Shaping a minibinder to the helical face of an HMA domain

The chemical problem at this site is how to cover a helical surface where small and hydrophobic side chains lie among charged and polar ones. A binder has to bury the first kind without leaving the second short of water or partners. The target is an HMA domain-containing protein from a Pseudomonadota bacterium, and the starting design is a 92-residue minibinder that meets it with a β-sheet and adjoining loops. All structures and binding effects here are computed, not measured in a laboratory.

Target sequence: MRAVVIAISGMNNAAVARSVRSALELIRGVQDVEVRPQSAEAHVRFDPELVDDWQLCRAVQAVGCRGELRT

Starting design: MSLKERVERAAREIYEERKAEFERLGADISEVKIYFDPEAGQGFLILQNRNYKSDVMVSAQLNVSGDTLTVNIYLLKGNERILIATETRKLQ

Predicted structure:
């Protein structure tokens, strides 16, 4: 298992936050998603054998937001 | 049929109609993922590539206004999100 924090731009309301959560949860190999709208972050725990961190940012991008990995 | 189910069916139909076009753009689609929030009238379509490291991905934004579904189809390449098509469907 690996964990990352994704900084998310464009997550302006609860409906968008639900879309971000769903897009990440739908990726096979993602175990846990915690979306924190107040800090504009998603905390994601995943299996690096099944998915890489670029795919996570792609999912955020796919819903119309911008995601950047943080340390 | 619920609104969510009608939206999901229409989105899958649009994917099937355009699948060859998406593959010509570089997508190698292994899974179609759909989400729709009926209270917000918003959702998405994600065309998951077989190779998870692919630089190219097709997605769509789903919006419902009245009885009309609008599907805005994007090519994701690098950090760009390029609108490549818009489909409109009546949901009645």
């Amino acid at each position: 298992m690996r964990a990352v924090v994704i900084a998310i731009s464009g997550m302006n309301n609860a409906a968008v936050a639900r879309s971000v959560r769903s897009a990440l949860e739908l990726i096979r190999g993602v175990q846990d998603v915690e979306v924190r709208p107040q800090s504009a972050e998603a905390h994601v725990r995943f299996d690096p054998e099944l998915v890489d961190d670029w795919q996570l940012c792609r999912a955020v991008q796919a819903v119309g937001c911008r995601g950047e990995l943080r340390t | 049929m619920s609104l969510k189910e009608r939206v999901e069916r229409a989105a899958r139909e649009i994917y099937e109609e355009r699948k060859a076009e998406f593959e010509r753009l570089g997508a190698d689609i292994s899974e179609v993922k759909i989400y729709f929030d009926p209270e917000a009238g918003q959702g998405f379509l994600i065309l998951q590539n077989r190779n998870y490291k692919s630089d190219v991905m097709v997605s769509a934004q789903l919006n419902v206004s009245g009885d009309t579904l609008t599907v805005n189809i994007y090519l994701l390449k690098g950090n760009e999100r390029i609108l490549i098509a818009t489909e409109t469907r009546k949901l009645q």

The first candidate changes binder tyrosine 52 to glutamate, in a loop where the ring rests against the target's Leu50 and Gln55. The complex is predicted to bind about as tightly as the starting design. The glutamate gives up Leu50 but hydrogen-bonds to Gln55, perhaps an even trade. The starting sequence remains the working design.

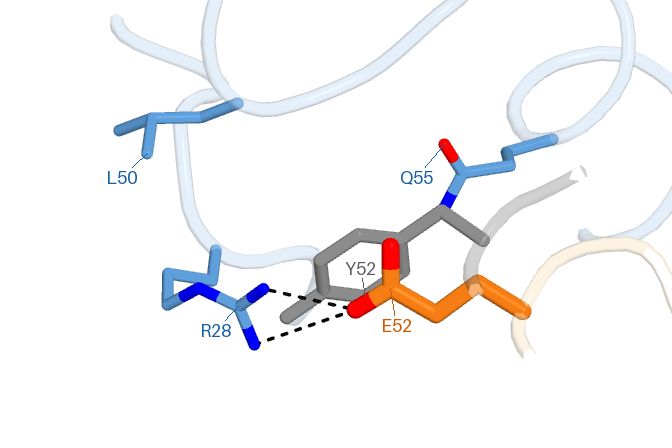
Binder tyrosine 52 to glutamate near target Arg28, Leu50 and Gln55, with the old side chain gray, the new one orange and target residues blue. These views use one predicted model apiece and draw its polar contacts as dashes; the text goes by what most predictions agree on, which may be fewer bonds.

Next door, binder lysine 53 goes to isoleucine. The lysine only grazes target Asp52 in this model. The predicted interaction suffers, and the mutation is dropped. Isoleucine lies against the target's Asp52 and Trp54, but hydrocarbon is probably a poor neighbor for a carboxylate.

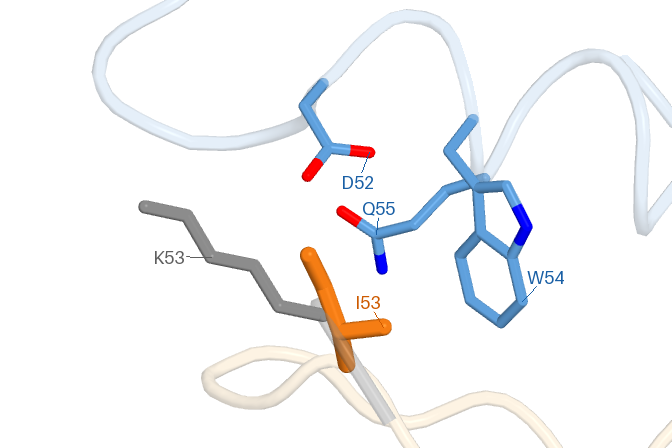
Binder lysine 53 to isoleucine, with target Asp52, Trp54 and Gln55.

On the binder's third strand, glutamine 61 to serine shortens a side chain that brushes target Val63 and Gly64. Modeling suggests that the binder gains affinity, and this becomes the working design. Ser61 has no lasting contact with the target, so contacts do not explain the gain. Possibly the flexible glutamine is slightly in the way.

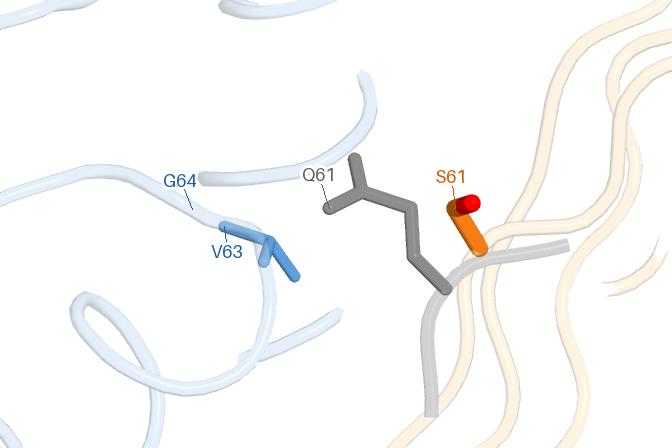
Binder glutamine 61 to serine, with target Val63 and Gly64.

The next candidate takes binder phenylalanine 44 to serine. From the second strand, this ring covers the target's Ser19, Ser22, Ala23, Leu26 and Val63. Predicted engagement wanes sharply, so phenylalanine stays. Serine hardly reaches Ser19 and Val63, and presumably leaves a gap where the ring buries surface on both helices.

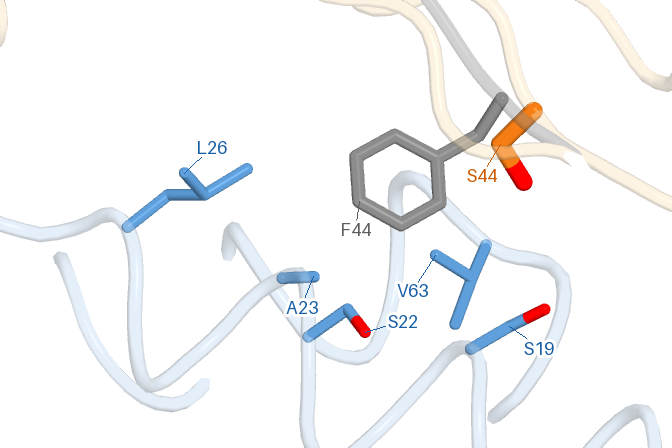
Binder phenylalanine 44 to serine, with target Ser19, Ser22, Ala23, Leu26 and Val63.

Binder lysine 53 to glutamine alters a residue that, in the current working design, forms a salt bridge with target Asp52. The modeled complex binds about as tightly as before, and lysine is kept. Glutamine hydrogen-bonds to the same aspartate, which suggests that a long polar side chain can serve without a charge.

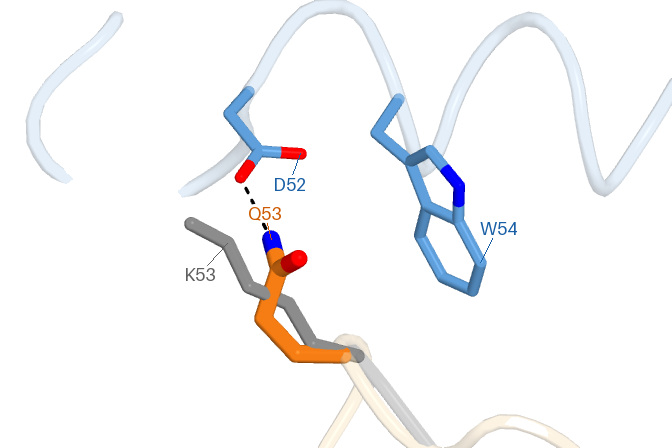
Binder lysine 53 to glutamine, with target Asp52 and Trp54.

Binder phenylalanine 44 to proline replaces the ring spanning the two target helices with a smaller, rigid one. The computed interaction suffers badly, and the mutation is set aside. Proline contacts only target Ser19 and Val63. Around it, binder Tyr35 shifts from Ser19 to Leu26, Lys33 lets go of Leu26, and Met57 meets Ala62. Besides covering less, proline lacks a backbone NH and may disturb the strand.

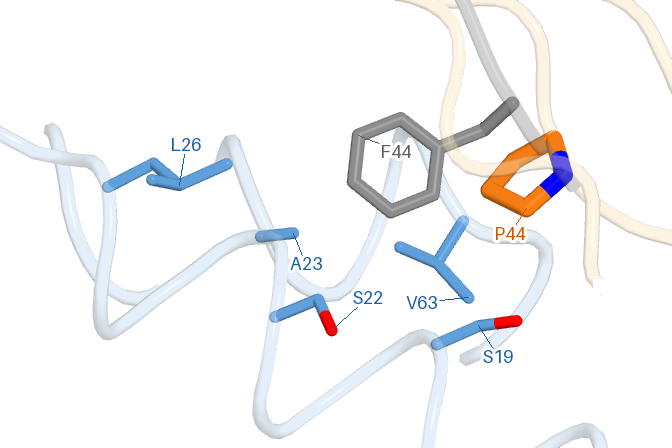
Binder phenylalanine 44 to proline, with target Ser19, Ser22, Ala23, Leu26 and Val63.

Back in the loop, binder tyrosine 52 goes to isoleucine. The tyrosine now lies against target Asp52 and Gln55. Modeling suggests that the binder roughly retains its affinity, so the working design stands. Isoleucine touches target Val51 and makes a backbone hydrogen bond to Gln55. The pose also shifts: binder Ser30 and Glu31 reach target Arg28 and Lys33 bonds to the Leu26 backbone, while hydrogen bonds to Arg58, Gln61 and Ala62 disappear. These changes may simply cancel.

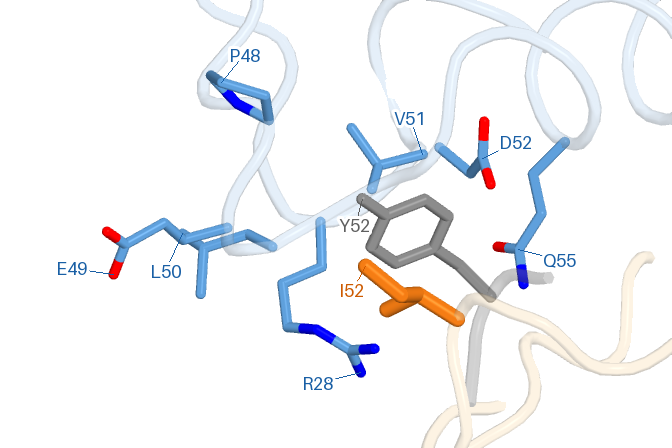
Binder tyrosine 52 to isoleucine, with the old binder superposed on the new pose and target Arg28 and Pro48 through Asp52, plus Gln55.

Binder phenylalanine 44 to methionine puts a flexible hydrophobic chain where the ring covers the patch around target Ala23. Predicted engagement falls steeply, and the mutation is not kept. Methionine holds only target Val63. Binder Ile46 moves from Ala62 to Ala23, and Ser59 loses its hydrogen bond to the Ala62 backbone, although Lys33 and Gln48 gain bonds to Leu26 and Gln55. Hydrophobicity alone seems insufficient here.

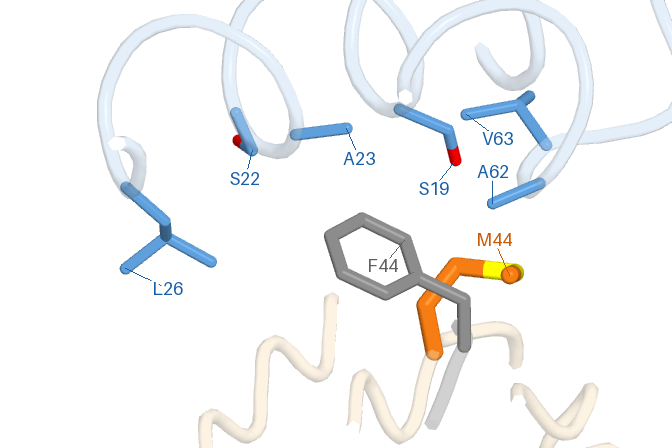
Binder phenylalanine 44 to methionine, with target Ser19, Ser22, Ala23, Leu26, Ala62 and Val63.

Binder phenylalanine 44 to leucine offers that same patch a branched side chain. The complex is predicted to bind less tightly than the working design, which keeps its phenylalanine. Leucine reaches target Ser19 and Val63 but misses Ser22, Ala23 and Leu26. Binder Ile46 picks up Ala23 and Lys33 bonds to the Leu26 backbone, while the Ser59 bond to Ala62 is lost. The penalty is milder than for the other replacements, plausibly because leucine's compact bulk comes nearest to filling in for the ring.

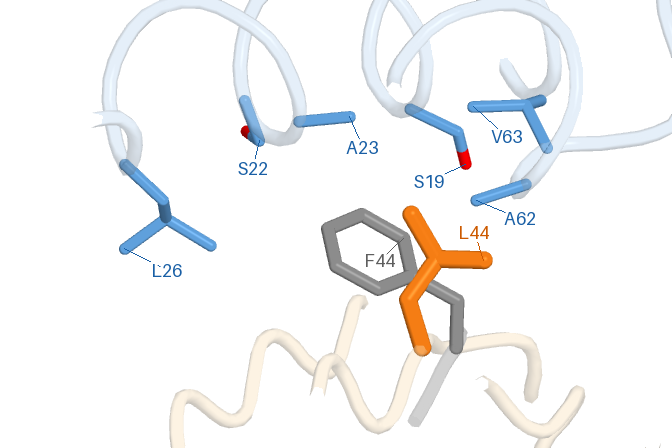
Binder phenylalanine 44 to leucine, with target Ser19, Ser22, Ala23, Leu26, Ala62 and Val63.

Farther along that strand, binder glutamine 48 goes to histidine. The glutamine makes only glancing contact with target Gln55. The predicted interaction benefits, and His48 joins Ser61 in the working design. The imidazole settles against target Ile27, while binder Tyr52 gains contact with Val51 and Arg81 hydrogen-bonds to the backbone of target Gln61. A flat, partly polar ring probably suits this border between hydrophobic and polar surface.

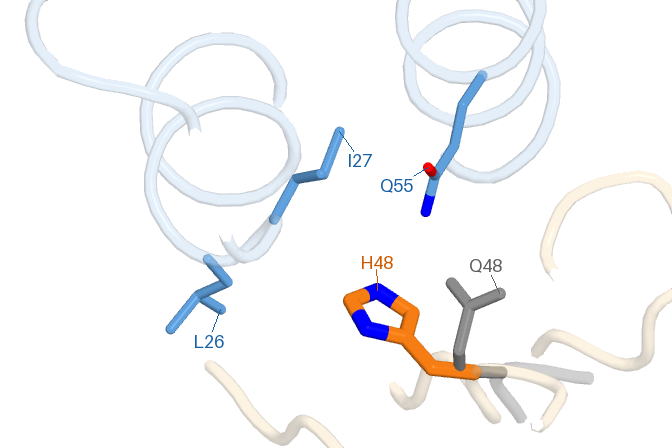
Binder glutamine 48 to histidine, with target Leu26, Ile27 and Gln55.

Binder valine 56 to arginine changes a third-strand residue that just skims target Arg58. Modeling suggests that affinity is about the same, and valine stays. The arginine is equally peripheral, which may be why its charge costs nothing evident. The new Tyr52 and Arg81 contacts both lapse, hinting that neither is essential.

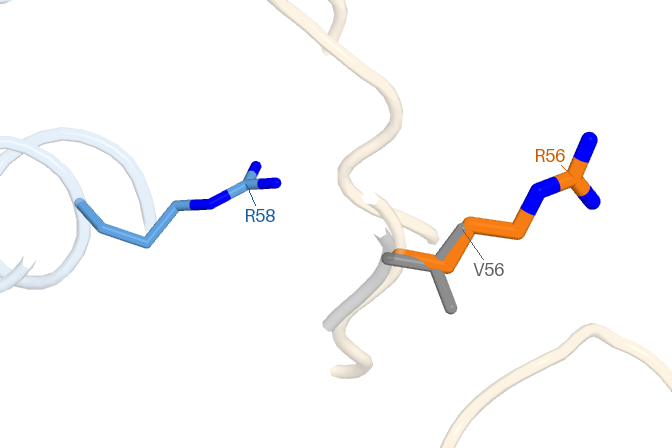
Binder valine 56 to arginine, with target Arg58.

On the fourth strand, binder leucine 76 goes to threonine. The leucine nestles against the target's Arg58, Gln61 and Ala62. Computed engagement wanes, so leucine is retained. Threonine scarcely reaches Arg58 and Gln61. Binder Met57 gains contact with Ala62, but Gly78 and Glu80 lose their backbone hydrogen bonds to target Gln61, and Arg81 leaves Gly64. Leucine's bulk seems to steady this whole corner.

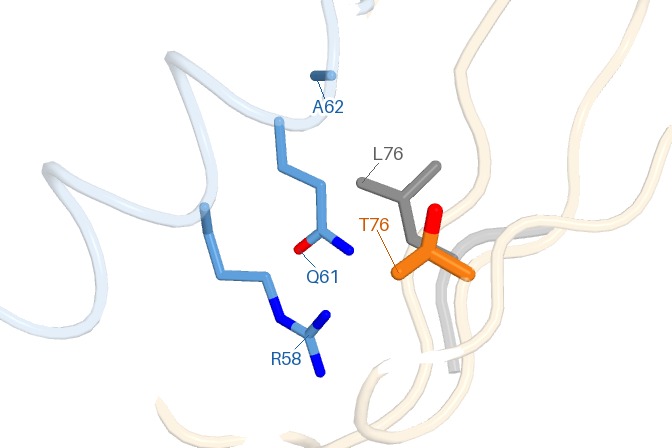
Binder leucine 76 to threonine, with target Arg58, Gln61 and Ala62.

Binder serine 59 to tyrosine enlarges a third-strand residue that sits against target Ala62 and hydrogen-bonds to its backbone. The complex is predicted to bind far less tightly, and serine stays. Tyrosine still touches Ala62, without the hydrogen bond. Binder Leu76 loses Ala62, Gly78 loses its bond to target Gln61, and the Lys53 salt bridge breaks. The likely trouble is a large ring wedged where the chains approach closely.

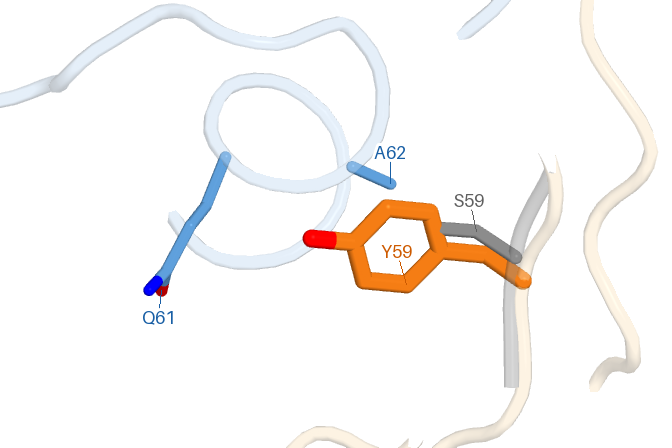
Binder serine 59 to tyrosine, with target Gln61 and Ala62.

In the loop, binder serine 54 goes to glutamate. The serine is only loosely in touch with target Trp54 and Arg58. The modeled interaction suffers greatly, and the mutation is discarded. Glutamate stays just as remote and forms no salt bridge with Arg58, so its own contacts do not account for the loss. Binder His48 and Tyr52 come away from target Ile27 and Val51, which may reflect an altered loop shape.

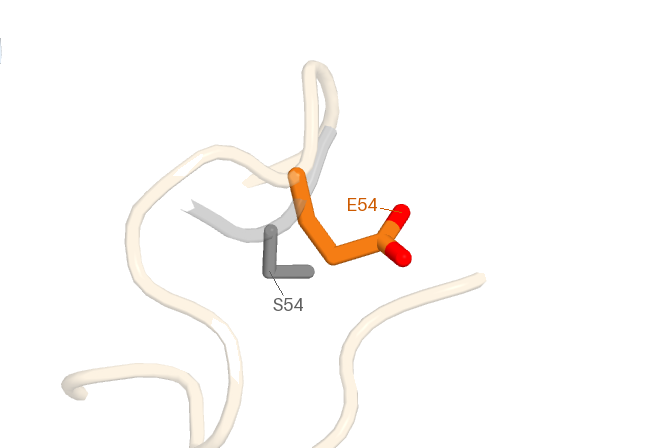
Binder serine 54 to glutamate, with no target residue near enough to be drawn.

On the first strand, binder aspartate 37 to isoleucine replaces the salt-bridge partner of target Arg18. Modeling suggests that the binder loses affinity, and aspartate is kept. Isoleucine leans on target Ala15 and Arg18, and binder Glu39 takes over the salt bridge. Apparently this arrangement does not match having the carboxylate at position 37.

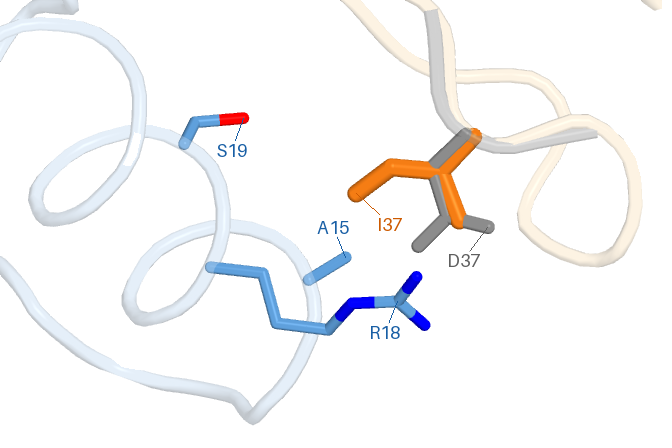
Binder aspartate 37 to isoleucine, with target Ala15, Arg18 and Ser19.

Binder lysine 53 to serine shortens the side chain that pairs with target Asp52. Predicted engagement drops sharply, and lysine remains. Serine no longer reaches the aspartate and only brushes target Trp54. Taken with the isoleucine and glutamine results, this suggests that the position needs both length and a hydrogen-bond donor.

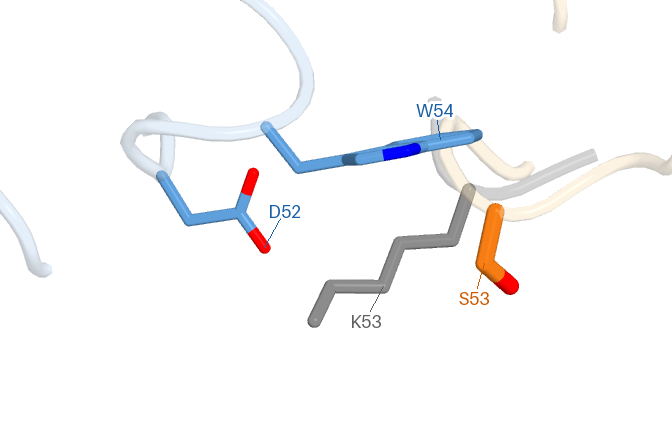
Binder lysine 53 to serine, with target Asp52 and Trp54.

The best design overall carries two mutations, glutamine 48 to histidine and glutamine 61 to serine. It is predicted to bind better than the starting design, and its interface is modeled with confidence.

Final design: MSLKERVERAAREIYEERKAEFERLGADISEVKIYFDPEAGQGFLILHNRNYKSDVMVSASLNVSGDTLTVNIYLLKGNERILIATETRKLQ

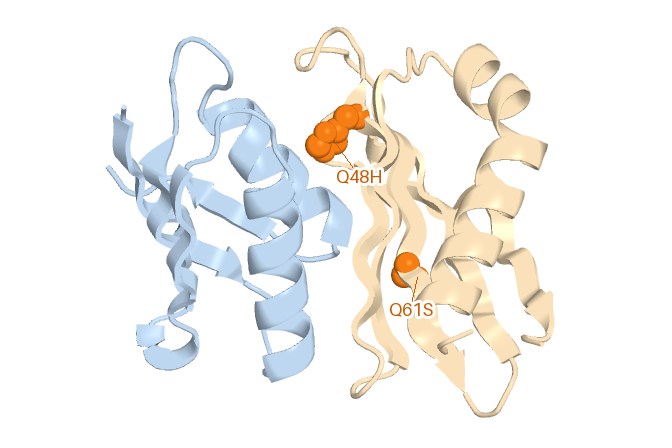
The final complex, with the target pale blue, the binder pale orange and the side chains that differ from the start as orange spheres.

The predictions favor a binder that lays a broad aromatic ring, Phe44, across the target's Ser19, Ser22, Ala23, Leu26 and Val63. Along the target helix bearing Arg58, Gln61 and Ala62, they favor leucine's hydrophobic bulk at binder position 76 and a small serine at 59, with binder residues 78, 80 and 81 supplying nearby hydrogen bonds. Histidine at 48 suits target Ile27, and serine is preferred to glutamine at 61. At the charged edges, the models favor aspartate at binder position 37 for target Arg18, and lysine or glutamine at 53 for target Asp52. Binder positions 52 and 56 tolerate the changes tried. The predictions argue against trading away the ring at 44, shrinking 76, crowding 59, putting glutamate at 54, or giving the target's charged residues hydrophobic or short partners.